# Designing a nanobody against ribosomal protein L14e

This site on 50S ribosomal protein L14e from Nitrososphaerota poses a mixed chemical problem. Hydrophobic side chains lie on strands and loops, interspersed with charged residues and exposed backbone. A binder has to cover the greasy surface while compensating any polar groups it takes out of water.

Target sequence: MAEVGRIVVKVAGRDAGLKGVVVNVVGGNRVLVTGPPSLTGLRRRAVNILHILPTQYKIEVKRDASDAEVVKALEESGLIDYMKRRAEISRW

Starting nanobody: QLQLVESGGGLVQAGGSMRLSCAASRNIGGLLIGWHRQAPGKQRELVAKIFKEYSLEADSVKGRFTISRDNTKNTVYLQMNSLKVEDTAVYYCAAMGPGGDWKYWGQGTQVTVSS

Predicted starting complex, target first:
């Protein structure tokens, strides 16, 4: 489920396993996601929903919340350490 | 090379259940795996996807289909409940490649739901 405030996992590319927060829903099956980069390494970027999966966690942020606002919301929700954990990267 | 083999398809009556299996030739624990289907005259569509403990089913099958994996067997499953005639299709297992596209495909298994 790709909604604002949803914590998601990247599942493809060099960023596979890194977590981010959805901050906007954009057209073309894309959502705007930030780690933020200072926390998880994911820069704020539009990503294809095919390349993410939702986690059970959602935080309260407004649409297009800044990286600082996202970090504050994650702190208030107790999810900073959760965000930092990266899923194992497949080797080819 | 990764090889994927689907099994478990067949004929089932509407309202019934069926479980599909996707066996991989090697460890797929760090890969995105998806079940897709293609009904006659329609485009192939993603039905469900799974990566590690994270999964998502398409809205068209949500609440009826569940994707899962067995961590000990390199196998991904699609449990299909409350089957409808509209679910009739060839079902394909696929794995995502490094470029972010579905690269590895099985040959498919036919599911036919009769009324």
């Amino acid at each position: 489920m790709a909604e604002v405030g949803r914590i998601v996992v990247k599942v493809a590319g060099r960023d596979a396993g890194l977590k981010g927060v959805v901050v906007n829903v954009v057209g073309g099956n894309r959502v705007l996601v930030t780690g933020p980069p200072s926390l998880t390494g994911l820069r704020r970027r539009a990503v294809n929903i095919l390349h993410i999966l939702p986690t059970q966690y959602k935080i309260e942020v407004k649409r297009d919340a800044s990286d600082a606002e996202v970090v504050k919301a994650l702190e208030e929700s107790g999810l900073i350490d959760y965000m930092k954990r990266r899923a194992e990267i497949s080797r080819w | 090379q990764l090889q994927l083999v689907e099994s478990g398809g067949g004929l089932v009556q509407a309202g019934g259940s069926m479980r599909l299996s996707c066996a991989a030739s090697r460890n797929i624990g760090g890969l995105l795996i998806g079940w897709h289907r293609q009904a006659p005259g329609k485009q192939r569509e993603l039905v469900a996807k799974i990566f590690k403990e994270y999964s998502l089913e398409a809205d068209s099958v949500k609440g009826r289909f569940t994707i899962s994996r067995d961590n000990t067997k390199n196998t991904v499953y699609l449990q299909m409940n409350s089957l409808k005639v509209e679910d009739t299709a060839v079902y394909y297992c696929a794995a995502m490649g490094p470029g972010g596209d579905w690269k590895y495909w099985g040959q498919g298994t036919q599911v036919t739901v009769s009324s």

All structures and binding outcomes here are computational predictions, not measurements. Residues are numbered sequentially along each chain, without an antibody numbering scheme. Each design makes replacements in the template, the best binder so far, which at first is the starting nanobody.

## 1. F51L and G100P

Binder Phe51 in CDR2 rests against target Val9, Val11 and Ala87, while the backbone of Gly100 in CDR3 hydrogen-bonds to target His51. In the F51L/G100P variant, predicted recognition of the target is far poorer than in the template.

Leu51 meets target Val11 and Ile89. Pro100 touches target His51 without the hydrogen bond, and binder Met96 leaves target Leu50 and His51. Proline may distort CDR3, although the two replacements are not separated here.

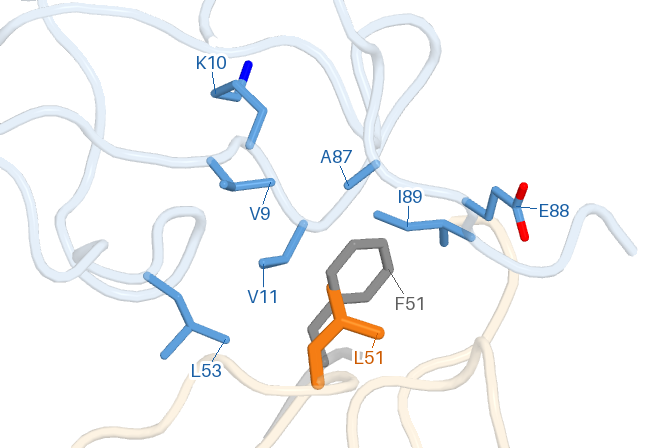
F51L near target Val9, Val11, Ala87 and Ile89, with the old side chain gray, the new one orange and target residues blue. Only one of the repeated predictions is pictured each time, with dashes for its possible hydrogen bonds; the text counts only contacts that most of the models share.

## 2. R26M

Arg26 in CDR1 lies against target Trp92. All told, the R26M variant is predicted to bind more weakly.

Met26 finds no lasting contact, and binder Leu31 and Tyr104 also lose target Trp92. Arginine can stack its flat, charged end on an indole ring, so it may help hold the tryptophan among these neighbours.

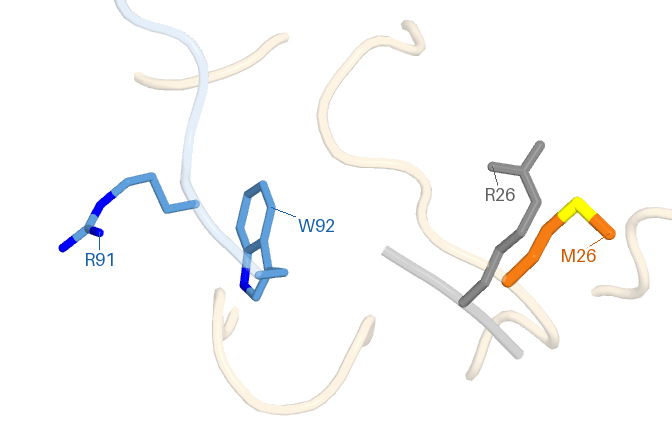
R26M beside target Arg91 and Trp92.

## 3. G30T

Gly30 in CDR1 only grazes target Glu88 and Ser90. The likely effect of G30T is that modelled binding gets weaker.

Thr30 contacts target Glu88, Ile89 and Ser90, hydrogen-bonding to the serine's backbone and side chain. These gains do not explain the decline; perhaps a β-branched residue strains the binder loop.

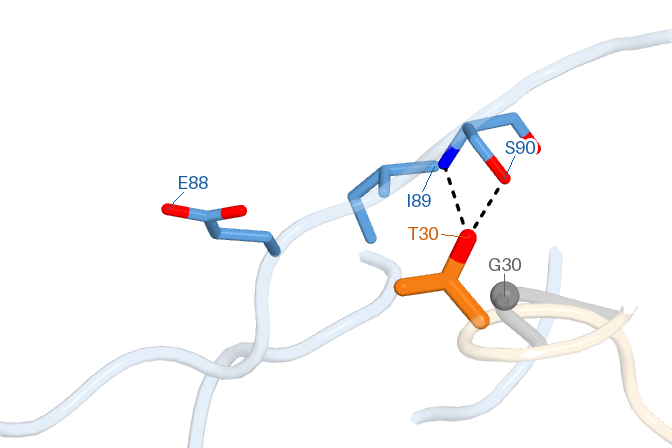
G30T beside target Glu88, Ile89 and Ser90.

## 4. L31V

Leu31 in CDR1 contacts target Ser90 and Trp92. In the L31V variant, computed recognition improves, and this design becomes the template.

Val31 keeps only the tryptophan contact, which binder framework residue Leu2 now shares, while binder Lys52 loses target Ala87. The shorter side chain may let the end of the target chain settle closer.

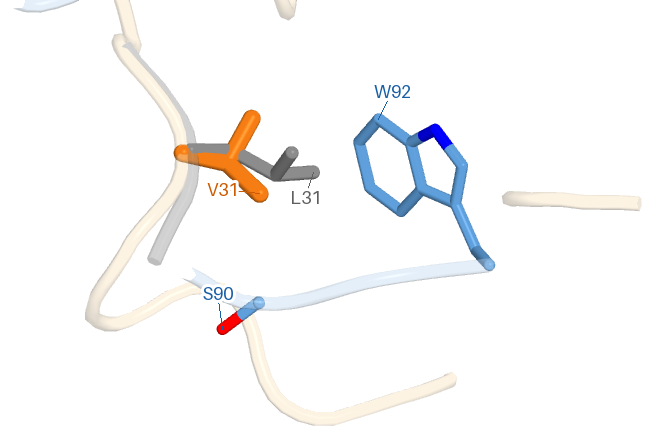
L31V with target Ser90 and Trp92.

## 5. G29A and G30K

In the template's CDR1, Gly29 brushes target Ser90 and Gly30 hydrogen-bonds to it through the backbone. All told, the G29A/G30K variant is expected to bind much more weakly.

Ala29 has no stable partner. Lys30 keeps the bond between backbones, contacts target Glu88 through Ser90 and forms a salt bridge with the glutamate. The contacts leave so large a loss unexplained, though removing adjacent glycines could restrict the loop.

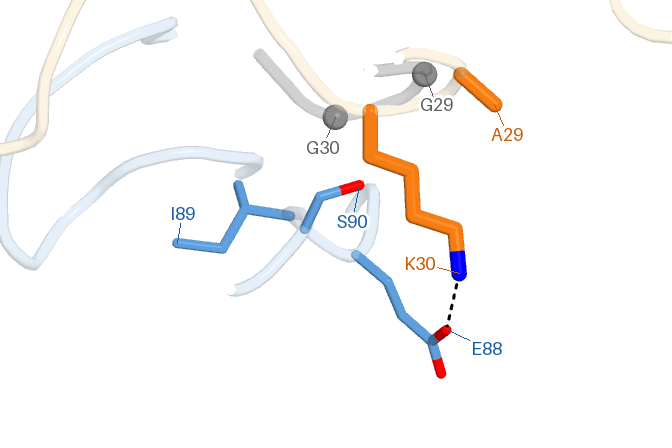
G29A and G30K near target Glu88, Ile89 and Ser90.

## 6. I28V and Y104D

Ile28 in CDR1 skims target Ser90, and Tyr104 in CDR3 leans on target Trp92. The predicted effect of I28V with Y104D is much weaker binding.

Val28 makes no persistent contact and Asp104 scarcely reaches the tryptophan. Binder Arg26 loses it too, and binder Met96 leaves target Ala12 and Leu50. Trading an aromatic ring for a carboxylate beside the indole is a plausible cause, but I28V may contribute.

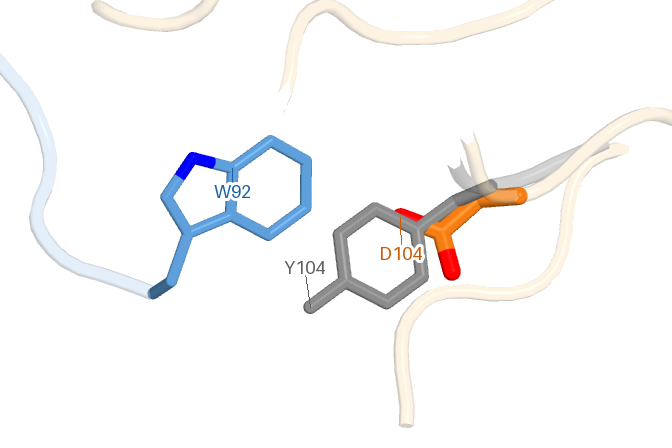
Y104D beside target Trp92.

## 7. F51L and G97R

Binder Phe51 now contacts target Val9, Val11 and Gly17, whereas Gly97 in CDR3 has no regular partner. In the F51L/G97R variant, predicted recognition improves, and both replacements carry forward.

Leu51 meets target Val11 and Ile89, Arg97 grazes target Trp92, and binder Pro98 gains a backbone hydrogen bond with target Gly13. Binder Arg26, Lys52 and Met96 lose contact with target Trp92, Glu88 and Ala12, respectively. A reseated CDR3 may account for the gain, but neither replacement is isolated. Since Leu51 is acceptable here, suspicion in design 1 shifts toward G100P.

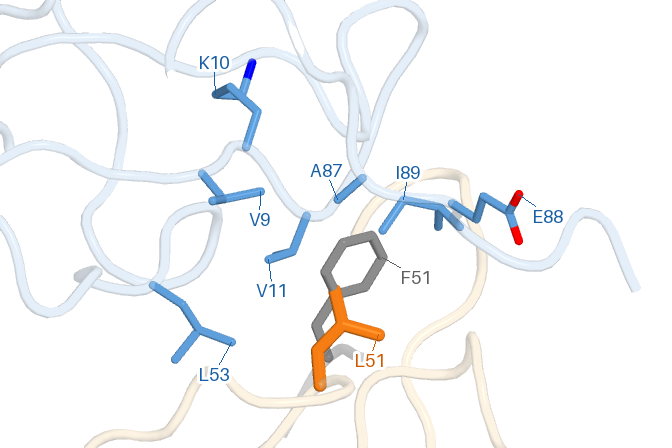
F51L among target Val9, Val11, Leu53, Ala87 and Ile89.

## 8. G30L and Y54W

Binder Gly30 shares a backbone hydrogen bond with target Ser90, and Tyr54 in CDR2 covers target Val9, Leu53 and Thr55. All told, the G30L/Y54W variant is computed to bind about as well as the template, which stays.

Both positions keep their interactions. Leu30 adds packing along target Glu88 through Ser90, and Trp54 reaches target Ala87. The extra contact may be worth little, or the replacements may offset each other.

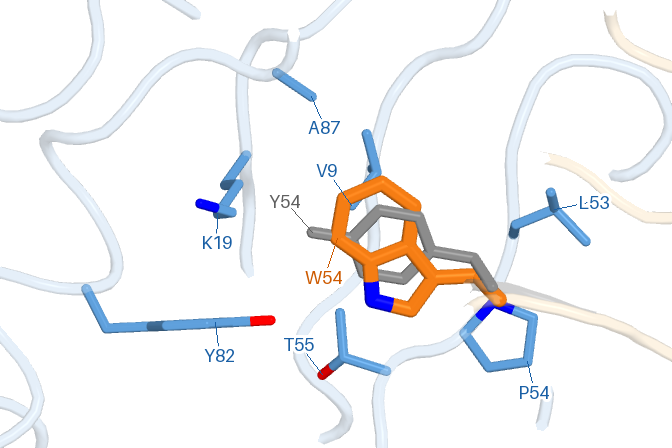
Y54W near target Val9, Leu53, Thr55 and Ala87.

## 9. L56E and P98W

Leu56 in CDR2 touches target Met1 and Pro54. Pro98 in CDR3 bonds to the backbone of target Gly13 and rests on target Arg91. The expected effect of L56E with P98W is weaker binding.

The nanobody docks differently, with Glu56 against target Trp92 and Trp98 against target Pro54, Thr55 and Gln56. Either charge at a hydrophobic contact or bulk in CDR3 could disfavour the original arrangement.

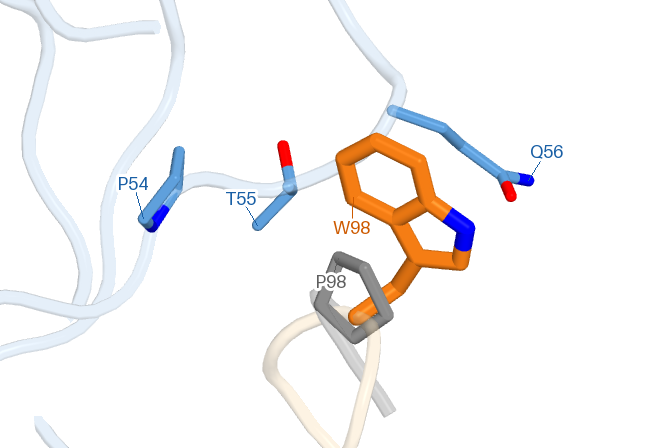
P98W near target Pro54, Thr55 and Gln56, with the old binder laid onto the new pose.

## 10. G29A

Binder Gly29 has no lasting target contact in this template. In the G29A variant, predicted recognition is about equal to that of the template, so glycine stays.

Ala29 also lacks a partner. Binder Lys52 gains a salt bridge with target Glu88, while binder Leu56 loses target Met1. This tolerance suggests that G30K, or the combination, causes the loss in design 5, although the templates differ.

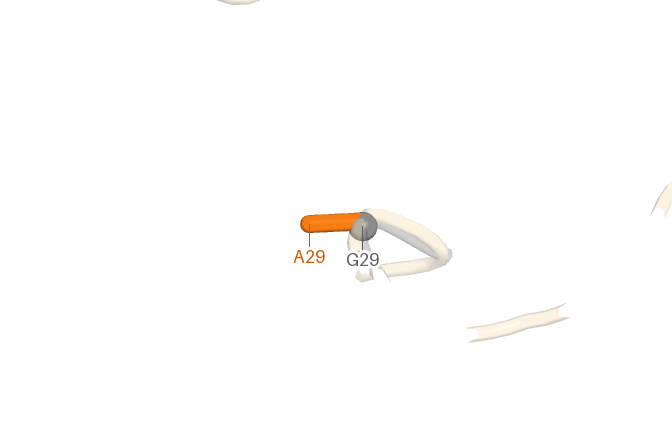
G29A, with no target residue close enough to draw.

## 11. K49W

Lys49 in CDR2 hydrogen-bonds to the backbone of target Ile49, Leu50 and Ile52 and lies against target Leu53. All told, the K49W variant is predicted to bind far more weakly.

No reliable arrangement of the complex emerges. Lysine's ammonium group can donate hydrogen bonds to several carbonyls at once, which a bulky indole presumably cannot reproduce.

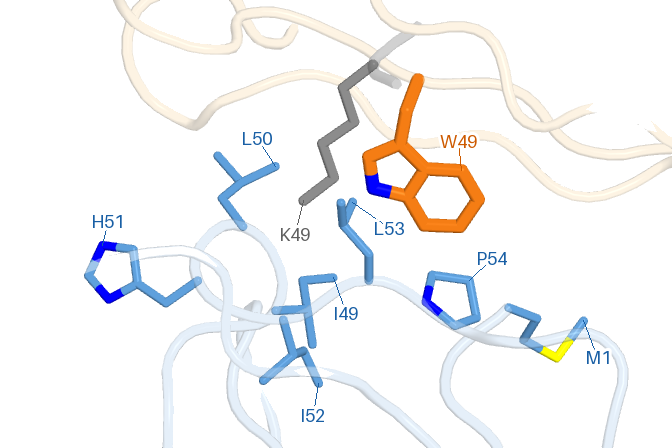
K49W with target Met1 and Ile49 through Pro54.

## 12. P98R

Binder Pro98 contacts target Arg91 and pairs its backbone with target Gly13. The likely effect of P98R is that modelled binding gets neither stronger nor weaker, and the template stands.

Arg98 preserves the backbone bond but brings its positive charge near target Arg91, and binder Leu56 loses target Met1. The bond may matter more than the proline ring.

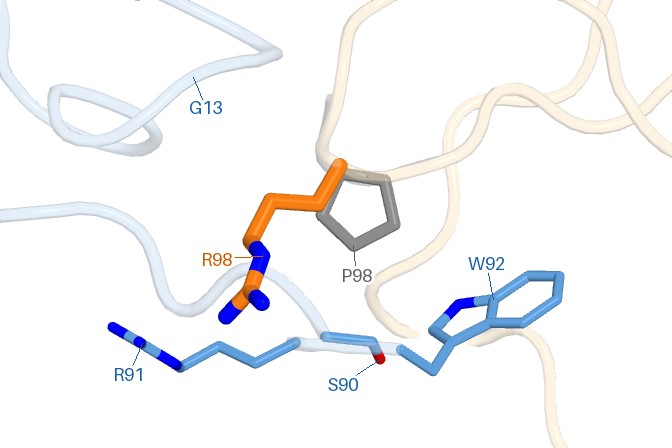
P98R near target Gly13, Ser90, Arg91 and Trp92.

## 13. K49Y and R97F

Binder Lys49 bonds to the backbone of target Ile49, Leu50 and Ile52, while binder Arg97 lightly touches target Trp92. In the K49Y/R97F variant, computed recognition is far poorer.

The binder cannot be placed with confidence, so its contacts are unknown. Losing the lysine's hydrogen bonds is probably sufficient, which leaves the effect of Phe97 unresolved.

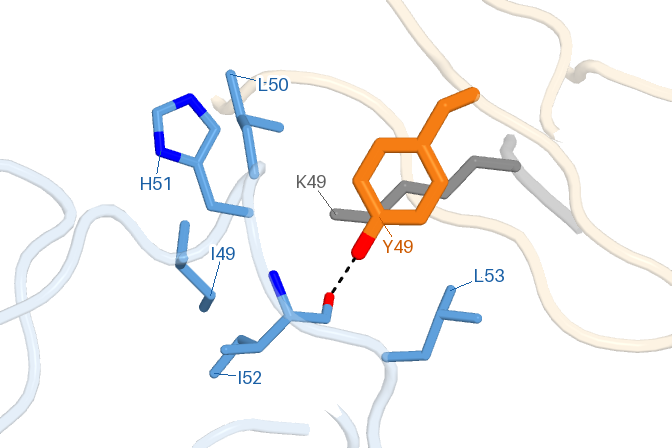
K49Y beside target Ile49 through Leu53.

## 14. G30Y and I50Y

Binder Gly30 bonds to the backbone of target Ser90, and Ile50 in CDR2 just reaches target Leu53. All told, the G30Y/I50Y variant is expected to bind much more weakly.

The modelled complex is too uncertain to interpret. Either ring might crowd the interface or disturb the nanobody's own loops.

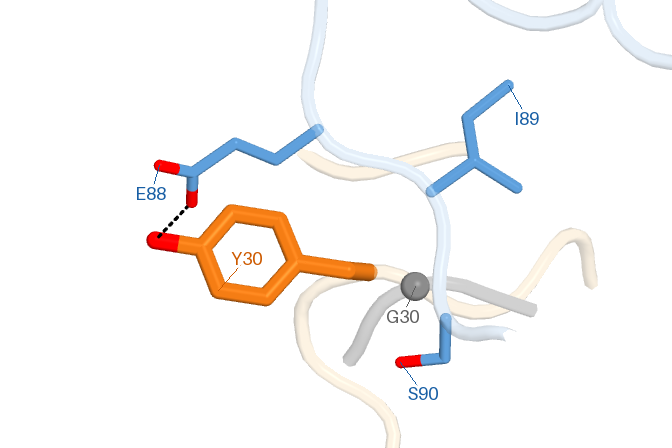
G30Y beside target Glu88, Ile89 and Ser90.

## 15. K49F

Binder Lys49 combines hydrogen bonds to the target backbone with packing against target Leu53. The predicted effect of K49F is that binding gets far weaker.

There is no trustworthy docking geometry. Phenylalanine offers hydrophobic surface but no side-chain donor, which supports the inference that lysine's polar tip is what this site needs.

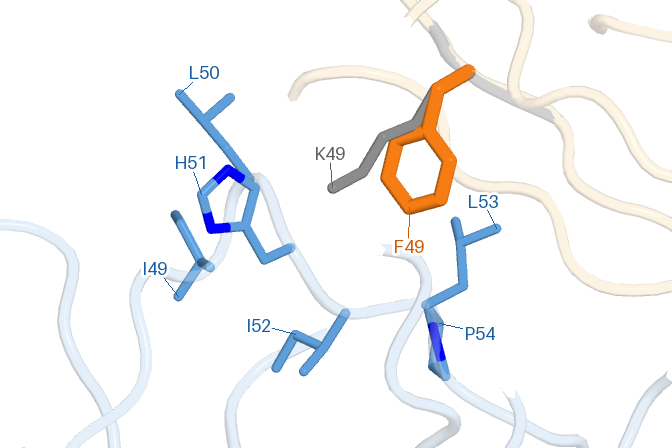
K49F near target Ile49 through Pro54, with the variant laid onto the earlier design's pose.

## 16. K52R and W102F

Lys52 in CDR2 makes glancing contact with target Glu88, and Trp102 in CDR3 has no steady partner in this template. In the K52R/W102F variant, predicted recognition improves, making it the new template.

Arg52 lies along target Glu88 and hydrogen-bonds to its backbone, while Phe102 brushes target Leu50. Arginine's longer reach and additional donors offer a reasonable explanation, but the smaller aromatic residue may also help.

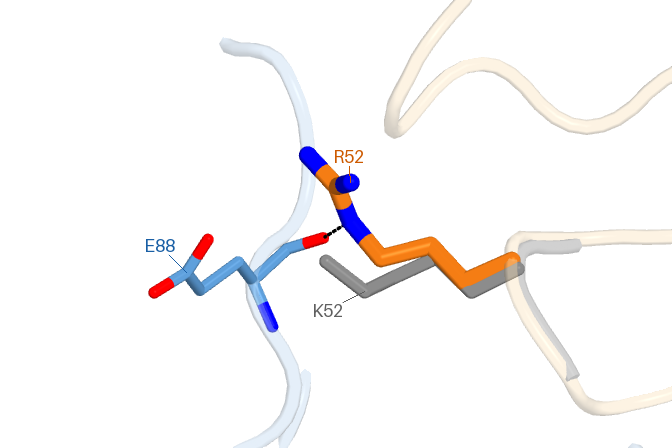
K52R beside target Glu88.

## 17. R52P and R97G

Binder Arg52 holds the backbone of target Glu88, and binder Arg97 now rests on target Trp92. All told, the R52P/R97G variant is computed to bind far more weakly.

Its position on the target is unresolved. Both arginine side chains are gone, and proline may also bend CDR2 unfavourably; any of these changes could be responsible.

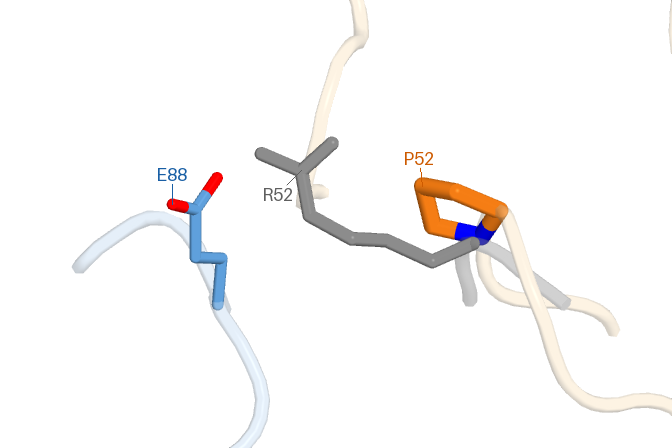
R52P beside target Glu88.

## 18. K49D

Binder Lys49 still donates hydrogen bonds to the backbone of target Ile49, Leu50 and Ile52. The expected effect of K49D is much weaker binding.

The nanobody adopts another orientation, in which Asp49 touches target Leu53 without those bonds. A short, negative side chain is probably ill suited to a cluster of carbonyl oxygens, so bulk alone seems not to explain the losses at this position.

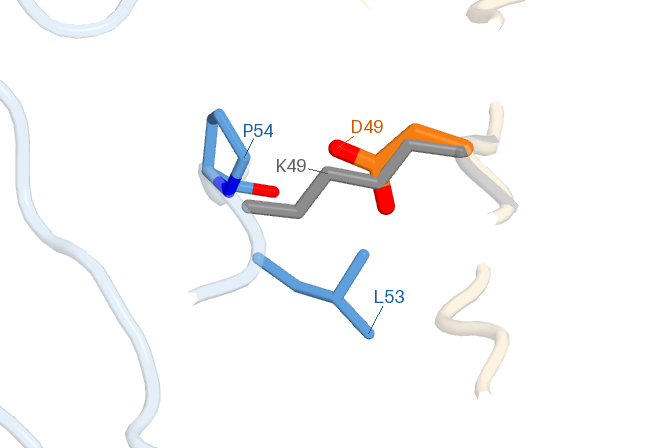
K49D near target Leu53 and Pro54, with the old binder laid onto the new pose.

## 19. G29R

Binder Gly29 sits at the edge of contact with target Ser90. In the G29R variant, predicted recognition roughly equals that of the template, which is retained.

Arg29 finds no stable partner. Like alanine at this position, it probably lies outside the working interface.

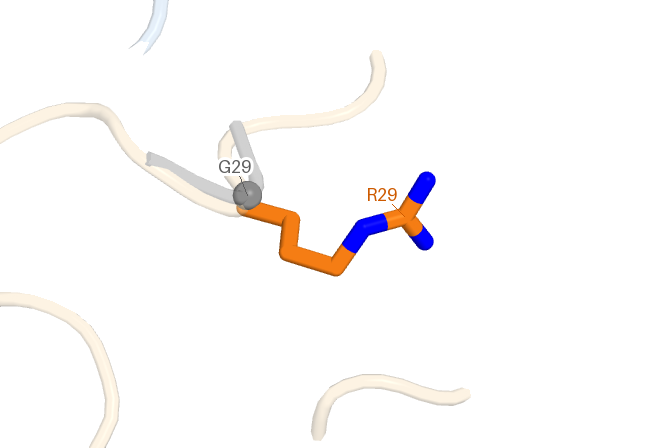
G29R, with no target residue near enough to draw.

## The final design and what the target wants

Design 16 is the best overall. It carries L31V, F51L, K52R, G97R and W102F, has a confidently modelled interface, and is predicted to bind far better than the starting nanobody.

Final sequence: QLQLVESGGGLVQAGGSMRLSCAASRNIGGVLIGWHRQAPGKQRELVAKILREYSLEADSVKGRFTISRDNTKNTVYLQMNSLKVEDTAVYYCAAMRPGGDFKYWGQGTQVTVSS

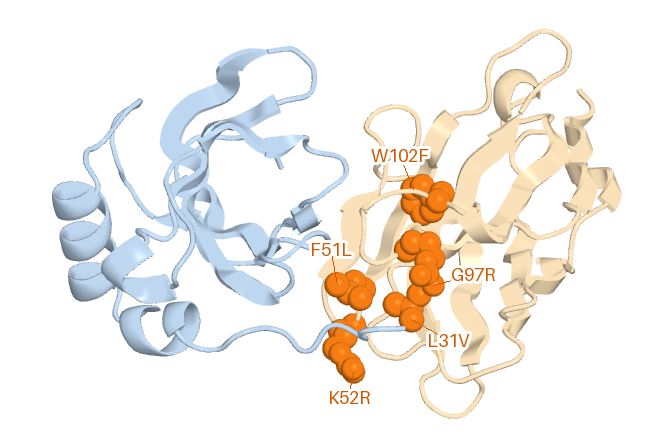
The final complex, with the target pale blue, the binder pale orange and side chains that differ from the start as orange spheres.

The predictions most clearly favour lysine at binder position 49, donating hydrogen bonds to the backbone of target Ile49, Leu50 and Ile52. They also favour a binder whose own backbone engages the target loops: Gly30 with target Ser90, Pro98 with target Gly13, and Gly100 with target His51. Binder Arg52 adds a side-chain bond to the backbone of target Glu88.

Around these bonds, the favoured design uses hydrophobic side chains. Binder Leu32, Leu51, Tyr54 and Leu56 cover target Val9, Val11, Leu53, Pro54 and Ile89, while binder Met96 meets target Leu50 and His51. Target Trp92 is surrounded by aliphatic, aromatic and arginine side chains, including binder Leu2, Arg26, Val31, Arg97 and Tyr104. Of the retained replacements, only the compact Val31 shows a predicted benefit on its own; the others arrive in pairs.

The predictions argue against aromatic or acidic residues at binder position 49, methionine at 26 and threonine at 30. Paired replacements suggest, less firmly, avoiding proline at 52 or 100, acids at 56 or 104, and lysine or tyrosine at 30. Position 29 tolerates alanine or arginine without gain. Overall, the predictions favour preserving the backbone hydrogen bonds and the packing around target Trp92 over simply adding contacts.